# Side-chain changes in a minibinder against a Jannaschia fasciclin-repeat protein

The binder covers a surface of helices and loops, mixing hydrophobic and charged side chains, on a putative Jannaschia surface protein with fasciclin (FAS1) repeats. All structures and effects described here come from computation, not from experiment.

Target sequence, possibly a single domain: MTLKALGAELCLATPTSAASLAELVRADARLSLLAAALDAAGLTGTIAQEGRFTVYAPTDDAFAALRPGLFEALLAAENRAQLTELLRYHLDDRVLTTRDLPNRVIRVQTLLDKSRICLERRGDGMVVIDANGGMAQVTEADIRADNGVLHVIDRVLVPGGIPVCEDLAD

Starting binder, 65 residues in three helices: SFYFRAFLVMYYRGFDKFEERGDSEETERELWKEMYEKFKDEFSEEKLKKIFDQAMKSVKKQLNQ

Folding the sequences together gives this model.
């Protein structure tokens, strides 16, 4: 007896796929500004694809901590290059969970070319250090999607070159 | 070169300077000199002026609300 002969079994045995990173970001009320920014930059499709991604997701409160009017300015079409740079700095095309972190600071790539962030384990969590020395706390780590992992952060990461850290892992 | 970082620095500096001294042509000219010296090794002057003008437009819009 095959699964094809039992069509009802195929319906039952075809579980609902876990949500993608794009779906998780859109569904999370804390991340509404990030969702809007990704749509405006045309990057939502990137994190909706099959693959292996990590998203460092600033909350709406993290965006609100920026100078008044700055986020709204980035949504203007003339500033799309700046917005795209910012958003690619919060993305990685590999899966990085808290379990993947060694007991030292590591420097890792982002989807923004020639840029890096530093990751440091802090107890059961971690912090993200941007190229300008800004430190973002991961307030909720290791949120699993079908195409990667989401880490909620309390500060917007500011793009730059290569932060000072020891590059002891990939 | 990183467009967002330059835009951010210019936005923050523009916001502070225009709040303190107003958005006169003299104030904007002084700010341009400051930003040019800071970023001239990262951008061509043409590209840097474009980023600067975008940032100043955005600052003025915010302060006039």
């Amino acid at each position: 007896m095959t699964l094809k002969a039992l069509g009802a079994e195929l319906c039952l045995a075809t579980p609902t796929s876990a949500a993608s990173l794009a779906e998780l970001v859109r569904a999370d009320a804390r991340l509404s500004l990030l969702a809007a920014a990704l749509d405006a930059a045309g990057l939502t499709g990137t994190i909706a694809q099959e693959g292996r991604f990590t998203v460092y997701a600033p909350t709406d409160d993290a965006f609100a901590a920026l100078r008044p009017g700055l986020f709204e300015a980035l949504l203007a079409a003339e500033n799309r290059a700046q917005l795209t740079e910012l958003l690619r700095y919060h993305l990685d095309d590999r899966v990085l969970t808290t379990r993947d972190l060694p007991n030292r600071v590591i420097r890792v790539q982002t989807l923004l070319d020639k840029s890096r962030i530093c990751l440091e384990r802090r107890g059961d969590g971690m912090v993200v250090i941007d190229a300008n020395g800004g430190m973002a706390q991961v307030t909720e780590a290791d949120i699993r999607a079908d195409n990667g992992v989401l880490h909620v952060i309390d500060r917007v990461l500011v793009p730059g070159g290569i932060p000072v850290c020891e590059d002891l892992a990939d | 070169s990183f467009y967002f970082r330059a835009f951010l620095v210019m936005y923050y500096r523009g916001f502070d300077k225009f709040e303190e001294r107003g958005d006169s042509e003299e104030t904007e000219r002084e700010l341009w000199k400051e930003m040019y010296e800071k970023f001239k090794d990262e951008f061509s002057e043409e590209k840097l002026k474009k980023i600067f003008d975008q940032a100043m437009k955005s600052v003025k819009k915010q302060l006039n609300q």

Each variant is built on and compared with the baseline, the best design up to that point. Changes are always in the binder, and target residues are identified as such.

## 1. Phe15Arg and Gln54Glu

Phe15Arg in helix 1 with Gln54Glu in helix 3 is predicted to bind far worse, leaving no reliable pose. In the baseline, Phe15 lies against target Arg67, and Gln54 hydrogen-bonds to target Gln82 and the Glu78 backbone. Both changes bring like charges together, so either may cause repulsion.

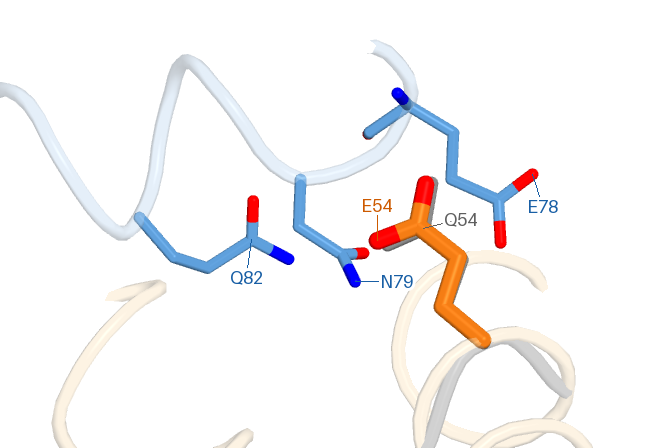
Gln54Glu overlaid on the earlier pose near target Glu78, Asn79 and Gln82, with the old side chain gray, the new one orange and the target blue. The close-ups each come from a single predicted structure, whose polar contacts are dashed; a bond that most other predictions lack is treated as absent in the text.

## 2. Gln54Tyr

Gln54Tyr leaves predicted binding about the same, and the baseline stays. The ring rests on target Glu78 in place of glutamine's hydrogen bonds, and binder Lys57 loses its salt bridge to that glutamate. New packing by binder Tyr3 and Tyr12 may compensate.

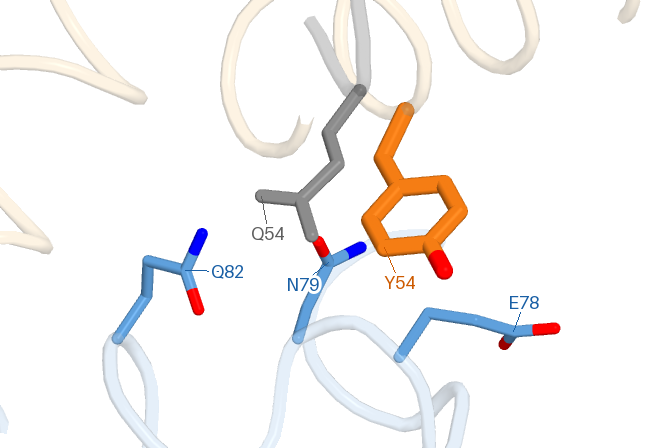
Gln54Tyr with target Glu78, Asn79 and Gln82.

## 3. Phe2Ala, Phe7Ile and Phe15Met

Together, Phe2Ala, Phe7Ile and Phe15Met give a large predicted loss and no dependable pose. Phe2, in the N-terminal loop, had covered target Leu112, Gly160 and Gly161, and Phe7, in helix 1, target Leu70, Leu74, Asn79 and Gln82. Removing these rings and that of Phe15 probably strips away too much nonpolar surface.

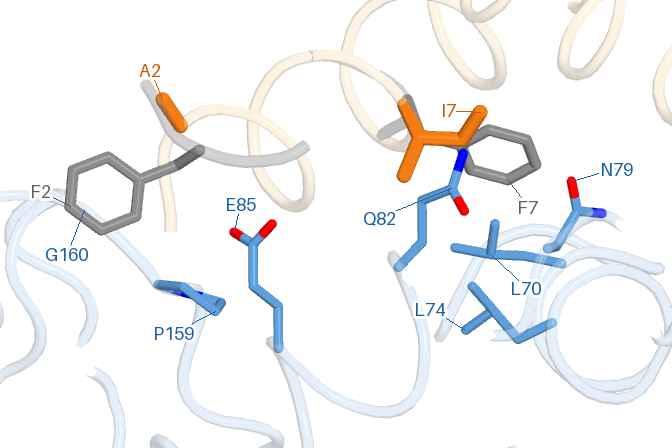
Phe2Ala and Phe7Ile overlaid on the earlier pose, with target Leu70, Leu74, Gln82 and Gly160.

## 4. Tyr3Trp and Gln54Met

Tyr3Trp with Gln54Met comes out far behind in the prediction, without a credible complex. Tyr3, at the start of helix 1, had made a backbone hydrogen bond to target Glu85. Tryptophan may be too bulky there. Methionine cannot reproduce the hydrogen bonds of Gln54, but variant 2 tolerates their loss.

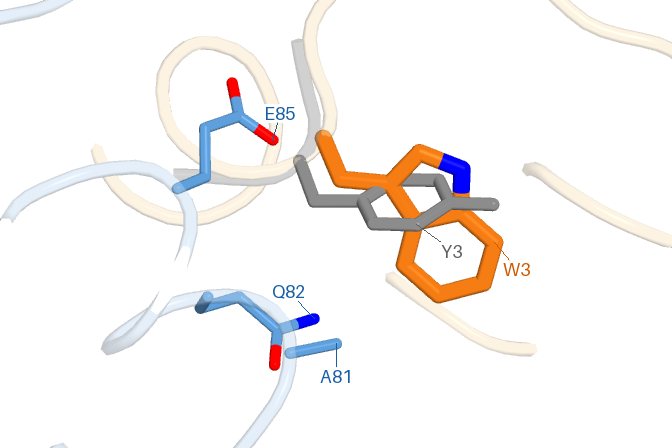
Tyr3Trp with target Ala81, Gln82 and Glu85.

## 5. Phe2Gly and Asp16Leu

The predicted effect of Phe2Gly with Asp16Leu is strongly negative, and the binder cannot be placed reliably. Glycine removes the ring covering target Leu112, while leucine cannot form the salt bridge from Asp16, in helix 1, to target Arg67. Either loss could be responsible.

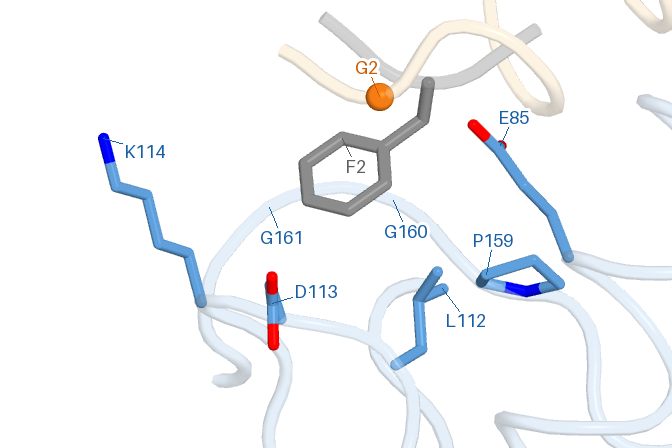
Phe2Gly with target Glu85, Leu112, Gly160 and Gly161.

## 6. Phe15Tyr and Gln62Tyr

Phe15Tyr with Gln62Tyr is predicted to bind better and becomes the baseline. Tyr15 keeps target Arg67 and also reaches Pro68, while Tyr62, in helix 3, lies on target Pro68 and Gly69 as glutamine did. Binder Tyr11 adds packing on target Gly69, and binder Ser58 a hydrogen bond to target Asn79. Flat rings plausibly suit this proline-glycine loop, though neither change is isolated.

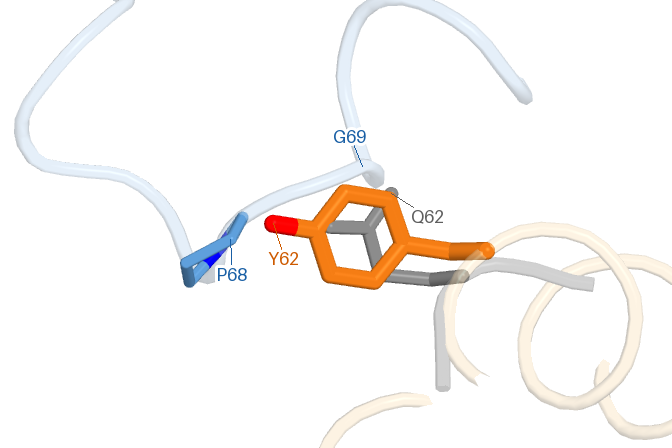
Gln62Tyr with target Pro68 and Gly69.

## 7. Phe2Val and Tyr11Phe

Combining Phe2Val and Tyr11Phe brings a predicted loss. Valine reaches only target Pro159, giving up Glu85, Leu112, Gly160 and Gly161. In helix 1, Phe11 still meets target Gly69 and Leu70 but lacks the hydroxyl that bonded to the Pro68 and Leu70 backbone. Both changes may contribute.

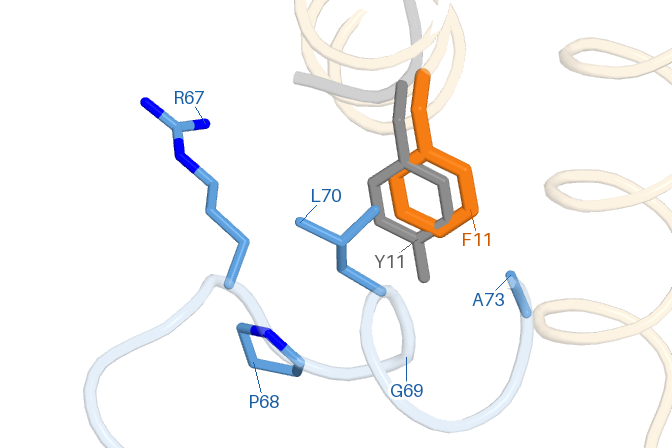
Tyr11Phe with target Arg67, Pro68, Gly69 and Leu70.

## 8. Phe4Tyr, Arg5Tyr and Tyr62Arg

Phe4Tyr, Arg5Tyr and Tyr62Arg together fall far behind in the prediction, with no trustworthy pose. In helix 1, Phe4 had nestled among target Leu74, Leu86, Val158 and Pro159, and Arg5 had hydrogen-bonded to target Asn132. A hydroxyl in that hydrophobic pocket may be costly, as may losing the Tyr62 ring over target Pro68.

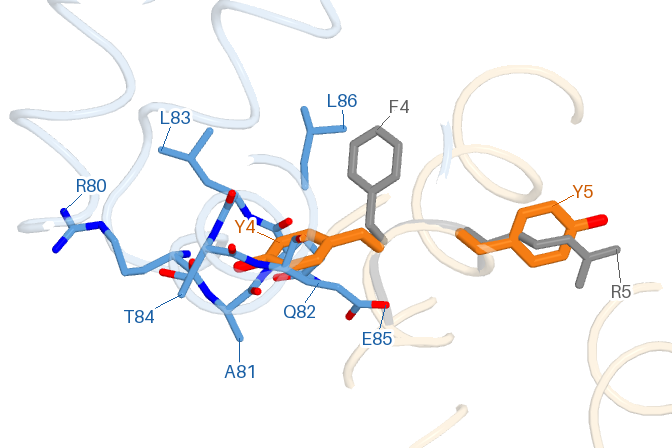
Phe4Tyr and Arg5Tyr overlaid on the earlier pose, with target Gln82, Glu85 and Leu86.

## 9. Phe4Tyr

Alone, Phe4Tyr is predicted to bind worse. Tyrosine keeps nearly all of phenylalanine's neighbours and its backbone hydrogen bond to target Glu85, so contacts explain little. The likely cost is burying a hydroxyl without a partner. The loss is smaller than in variant 8, suggesting that the other changes mattered there.

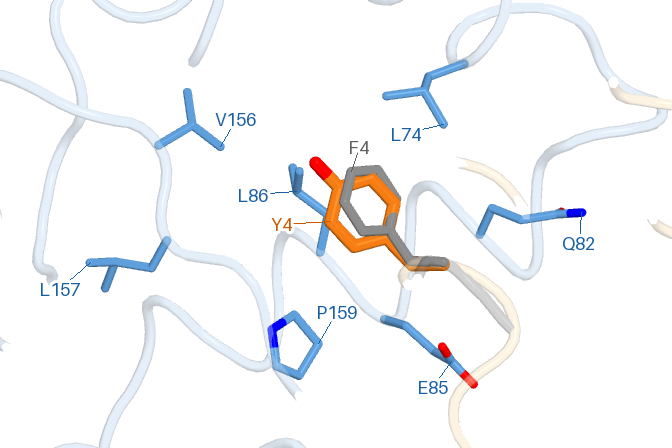
Phe4Tyr with target Leu74, Gln82, Leu86 and Pro159.

## 10. Arg5Thr, Gln54Gly and Lys57Tyr

Arg5Thr, Gln54Gly and Lys57Tyr have a neutral predicted effect and are not kept. Thr5 hydrogen-bonds to the target Pro159 backbone instead of Asn132. In helix 3, Gly54 makes almost no contact, and Tyr57 leans on target Glu78 without the salt bridge. The polar bonds from positions 54 and 57 appear dispensable here.

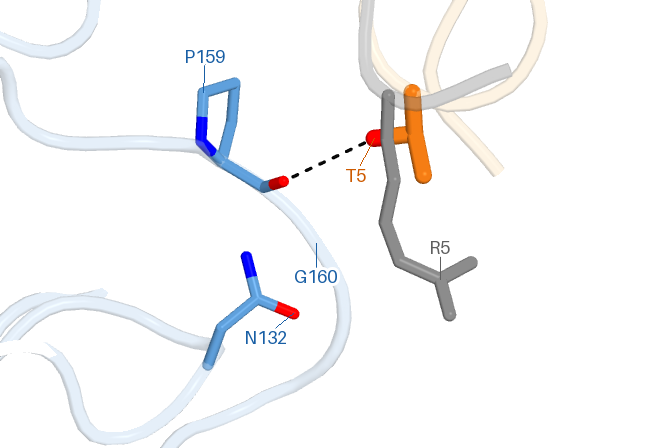
Arg5Thr with target Asn132, Pro159 and Gly160.

## 11. Tyr3Val

Tyr3Val gives a predicted gain and is carried forward. The backbone hydrogen bond to target Glu85 persists, and valine adds packing against target Gln82. A compact side chain seems to fit beside this target helix better than a ring.

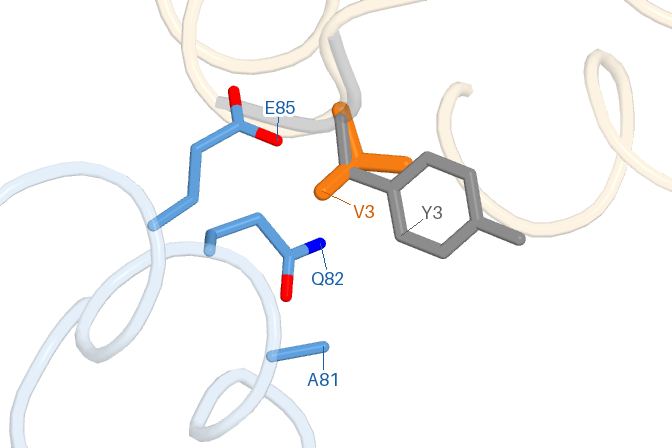
Tyr3Val with target Ala81, Gln82 and Glu85.

## 12. Arg5Tyr, Leu8Tyr and Tyr12Asn

Arg5Tyr, Leu8Tyr and Tyr12Asn, all in helix 1, come out ahead in the prediction and form the new baseline. Tyr5 retains the hydrogen bond to target Asn132 while spreading over Val158, Pro159 and Gly160. Tyr8 extends leucine's contact with target Val158 to Leu70. Asn12 still touches target Arg67 but no longer bonds to its backbone. Broader hydrophobic coverage may explain the gain, although the credit is shared.

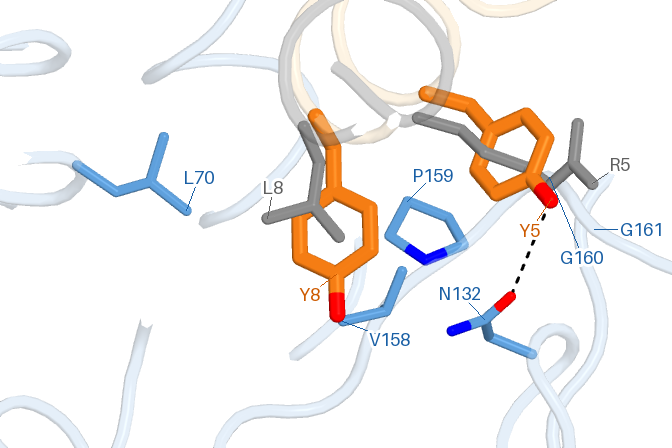
Arg5Tyr and Leu8Tyr with target Leu70, Asn132, Val158 and Pro159.

## 13. Tyr11Leu and Gln54Ala

For Tyr11Leu with Gln54Ala, the predicted loss is large. Leu11 touches target Arg67 and Leu70 but loses Gly69 and the hydrogen bonds to the loop backbone. Ala54 drops the bond to target Gln82. Since earlier variants tolerate tyrosine and glycine at 54, position 11 is the likelier cause.

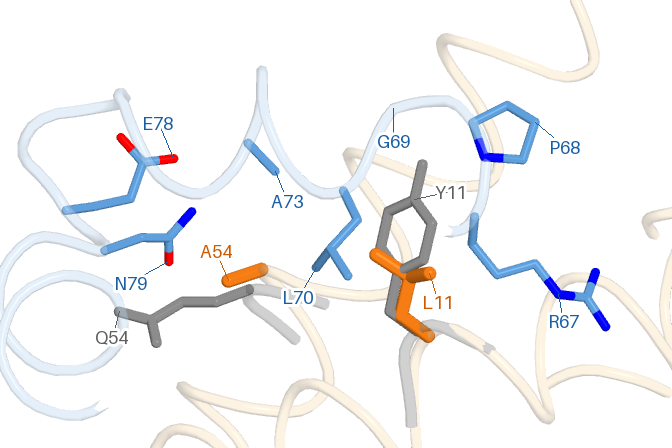
Tyr11Leu and Gln54Ala with target Arg67, Pro68, Leu70 and Asn79.

## 14. Glu19Lys and Ser44Pro

Glu19Lys in helix 1 with Ser44Pro in a loop makes no real predicted difference and is not retained. Neither position contacts the target consistently, before or after.

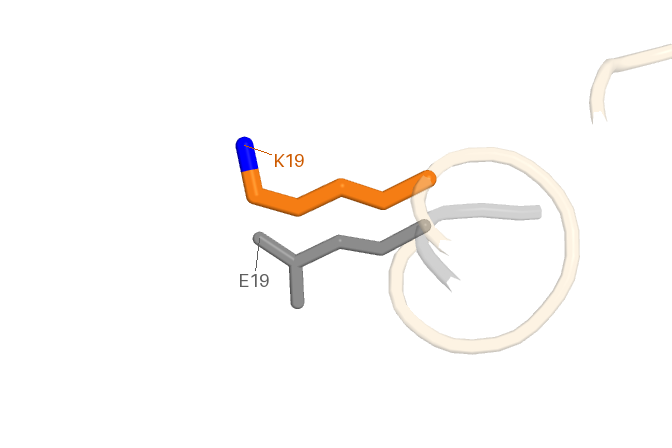
Glu19Lys, with no target residue close enough to draw.

## 15. Leu31Ile

With Leu31Ile, predicted binding is essentially unchanged, so the baseline stands. This helix 2 position swaps similar hydrophobic side chains, neither in steady contact with the target.

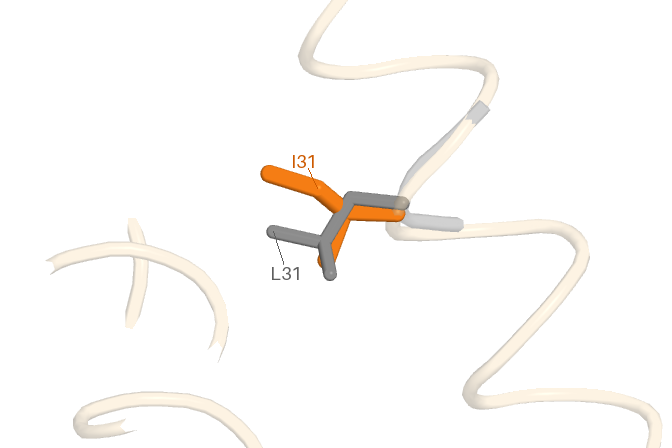
Leu31Ile, with no target residue within drawing range.

## 16. Phe7Arg and Tyr8Arg

Phe7Arg with Tyr8Arg is predicted to bind much worse and yields no convincing pose. The two rings had covered target Leu70, Ala73, Leu74 and Val158. Charged side chains would probably pay heavily for shedding water against this nonpolar patch.

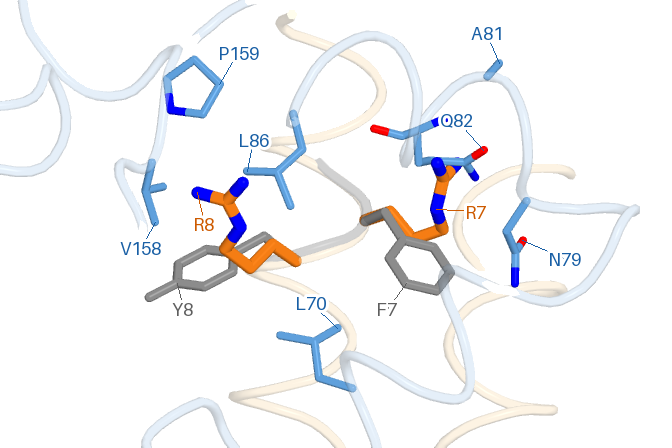
Phe7Arg and Tyr8Arg overlaid on the earlier pose, with target Leu70, Gln82, Leu86 and Val158.

## 17. Phe2Leu and Tyr5Phe

Phe2Leu and Tyr5Phe have a strongly negative predicted effect. Leu2 only grazes target Glu85 and Gly160, losing Leu112, Ser115 and Pro159. Phe5 cannot hydrogen-bond to target Asn132 and keeps only Pro159. These neighbouring changes may jointly loosen the binder's N-terminal end.

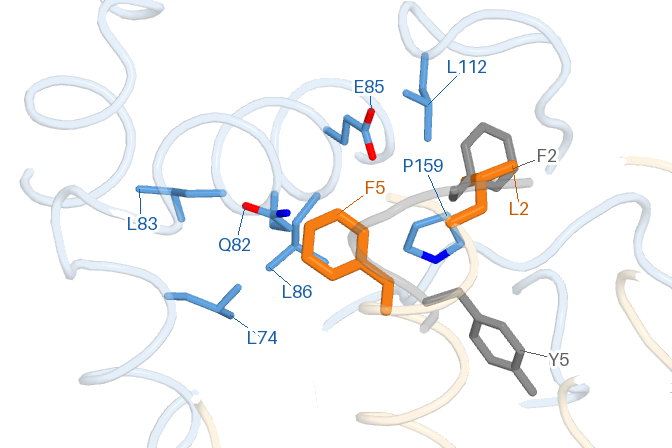
Tyr5Phe and Phe2Leu with target Glu85, Leu86, Leu112 and Pro159.

## 18. Glu25Asp

Glu25Asp comes out level in the prediction and is not adopted. It shortens a helix 2 side chain while preserving its charge, and neither form engages the target steadily.

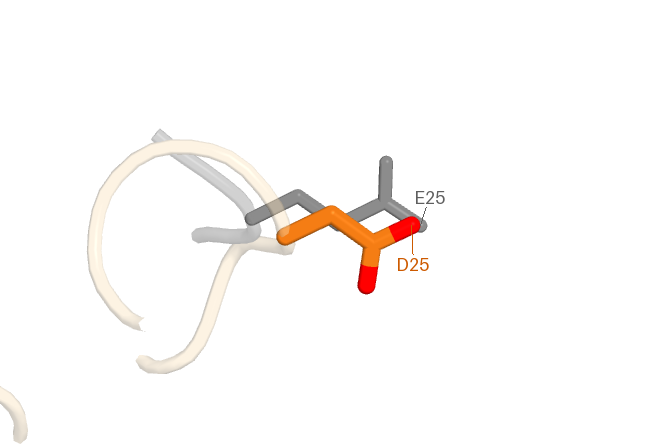
Glu25Asp, with no target residue near enough to show.

## 19. Phe7Leu, Tyr11Phe and Tyr15Leu

Phe7Leu, Tyr11Phe and Tyr15Leu produce a large predicted loss. Leu7 retains only target Gln82, Phe11 loses the hydrogen bonds to the target Pro68 and Leu70 backbone, and Leu15 scarcely reaches target Arg67 and Pro68. The leucines seem too short to replace the rings, though individual effects are unresolved.

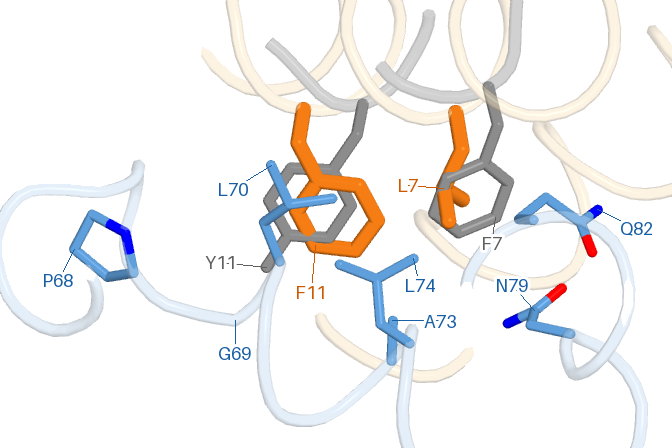
Tyr11Phe and Phe7Leu with target Pro68, Leu70, Leu74 and Gln82.

## The final design and what the target favors

The best design is variant 12, which carries Tyr3Val, Arg5Tyr, Leu8Tyr, Tyr12Asn, Phe15Tyr and Gln62Tyr. It is predicted to bind far better than the start, with a confidently modelled interface.

Final sequence: SFVFYAFYVMYNRGYDKFEERGDSEETERELWKEMYEKFKDEFSEEKLKKIFDQAMKSVKKYLNQ

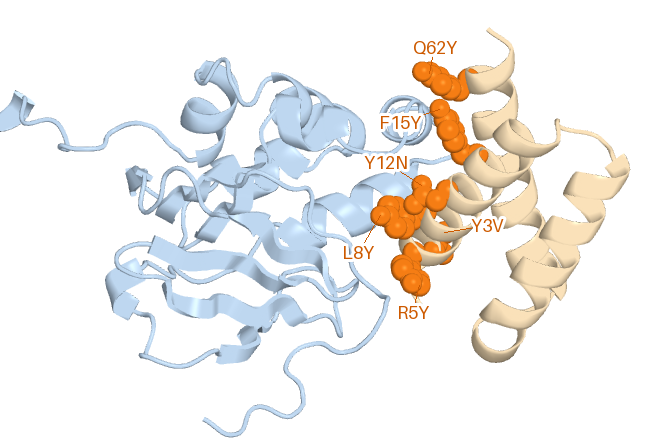
The final complex, with the target pale blue, the binder pale orange and side chains that differ from the start as orange spheres.

The predictions favor an aromatic face on helix 1 and the loop before it. Binder Phe4 and Phe7 cover the hydrophobic patch around target Leu74, Phe2 reaches target Leu112, and Tyr5 and Tyr8 lie over target Val158. Hydroxyls appear useful where they find partners, as Tyr5 does at target Asn132 and Tyr11 at the target's Pro68 and Leu70 backbone. Along the target's Arg67–Gly69 loop, the favored arrangement is tyrosine at binder positions 15 and 62, with Asp16 pairing with the arginine. Position 3 prefers compact valine, while 54 and 57 are more permissive. Most of these preferences are inferred from combined changes.

The predictions disfavor a hydroxyl at position 4, smaller side chains at 2, 7 and 11, charges on the hydrophobic patch, and like charges facing target Arg67 or Glu78.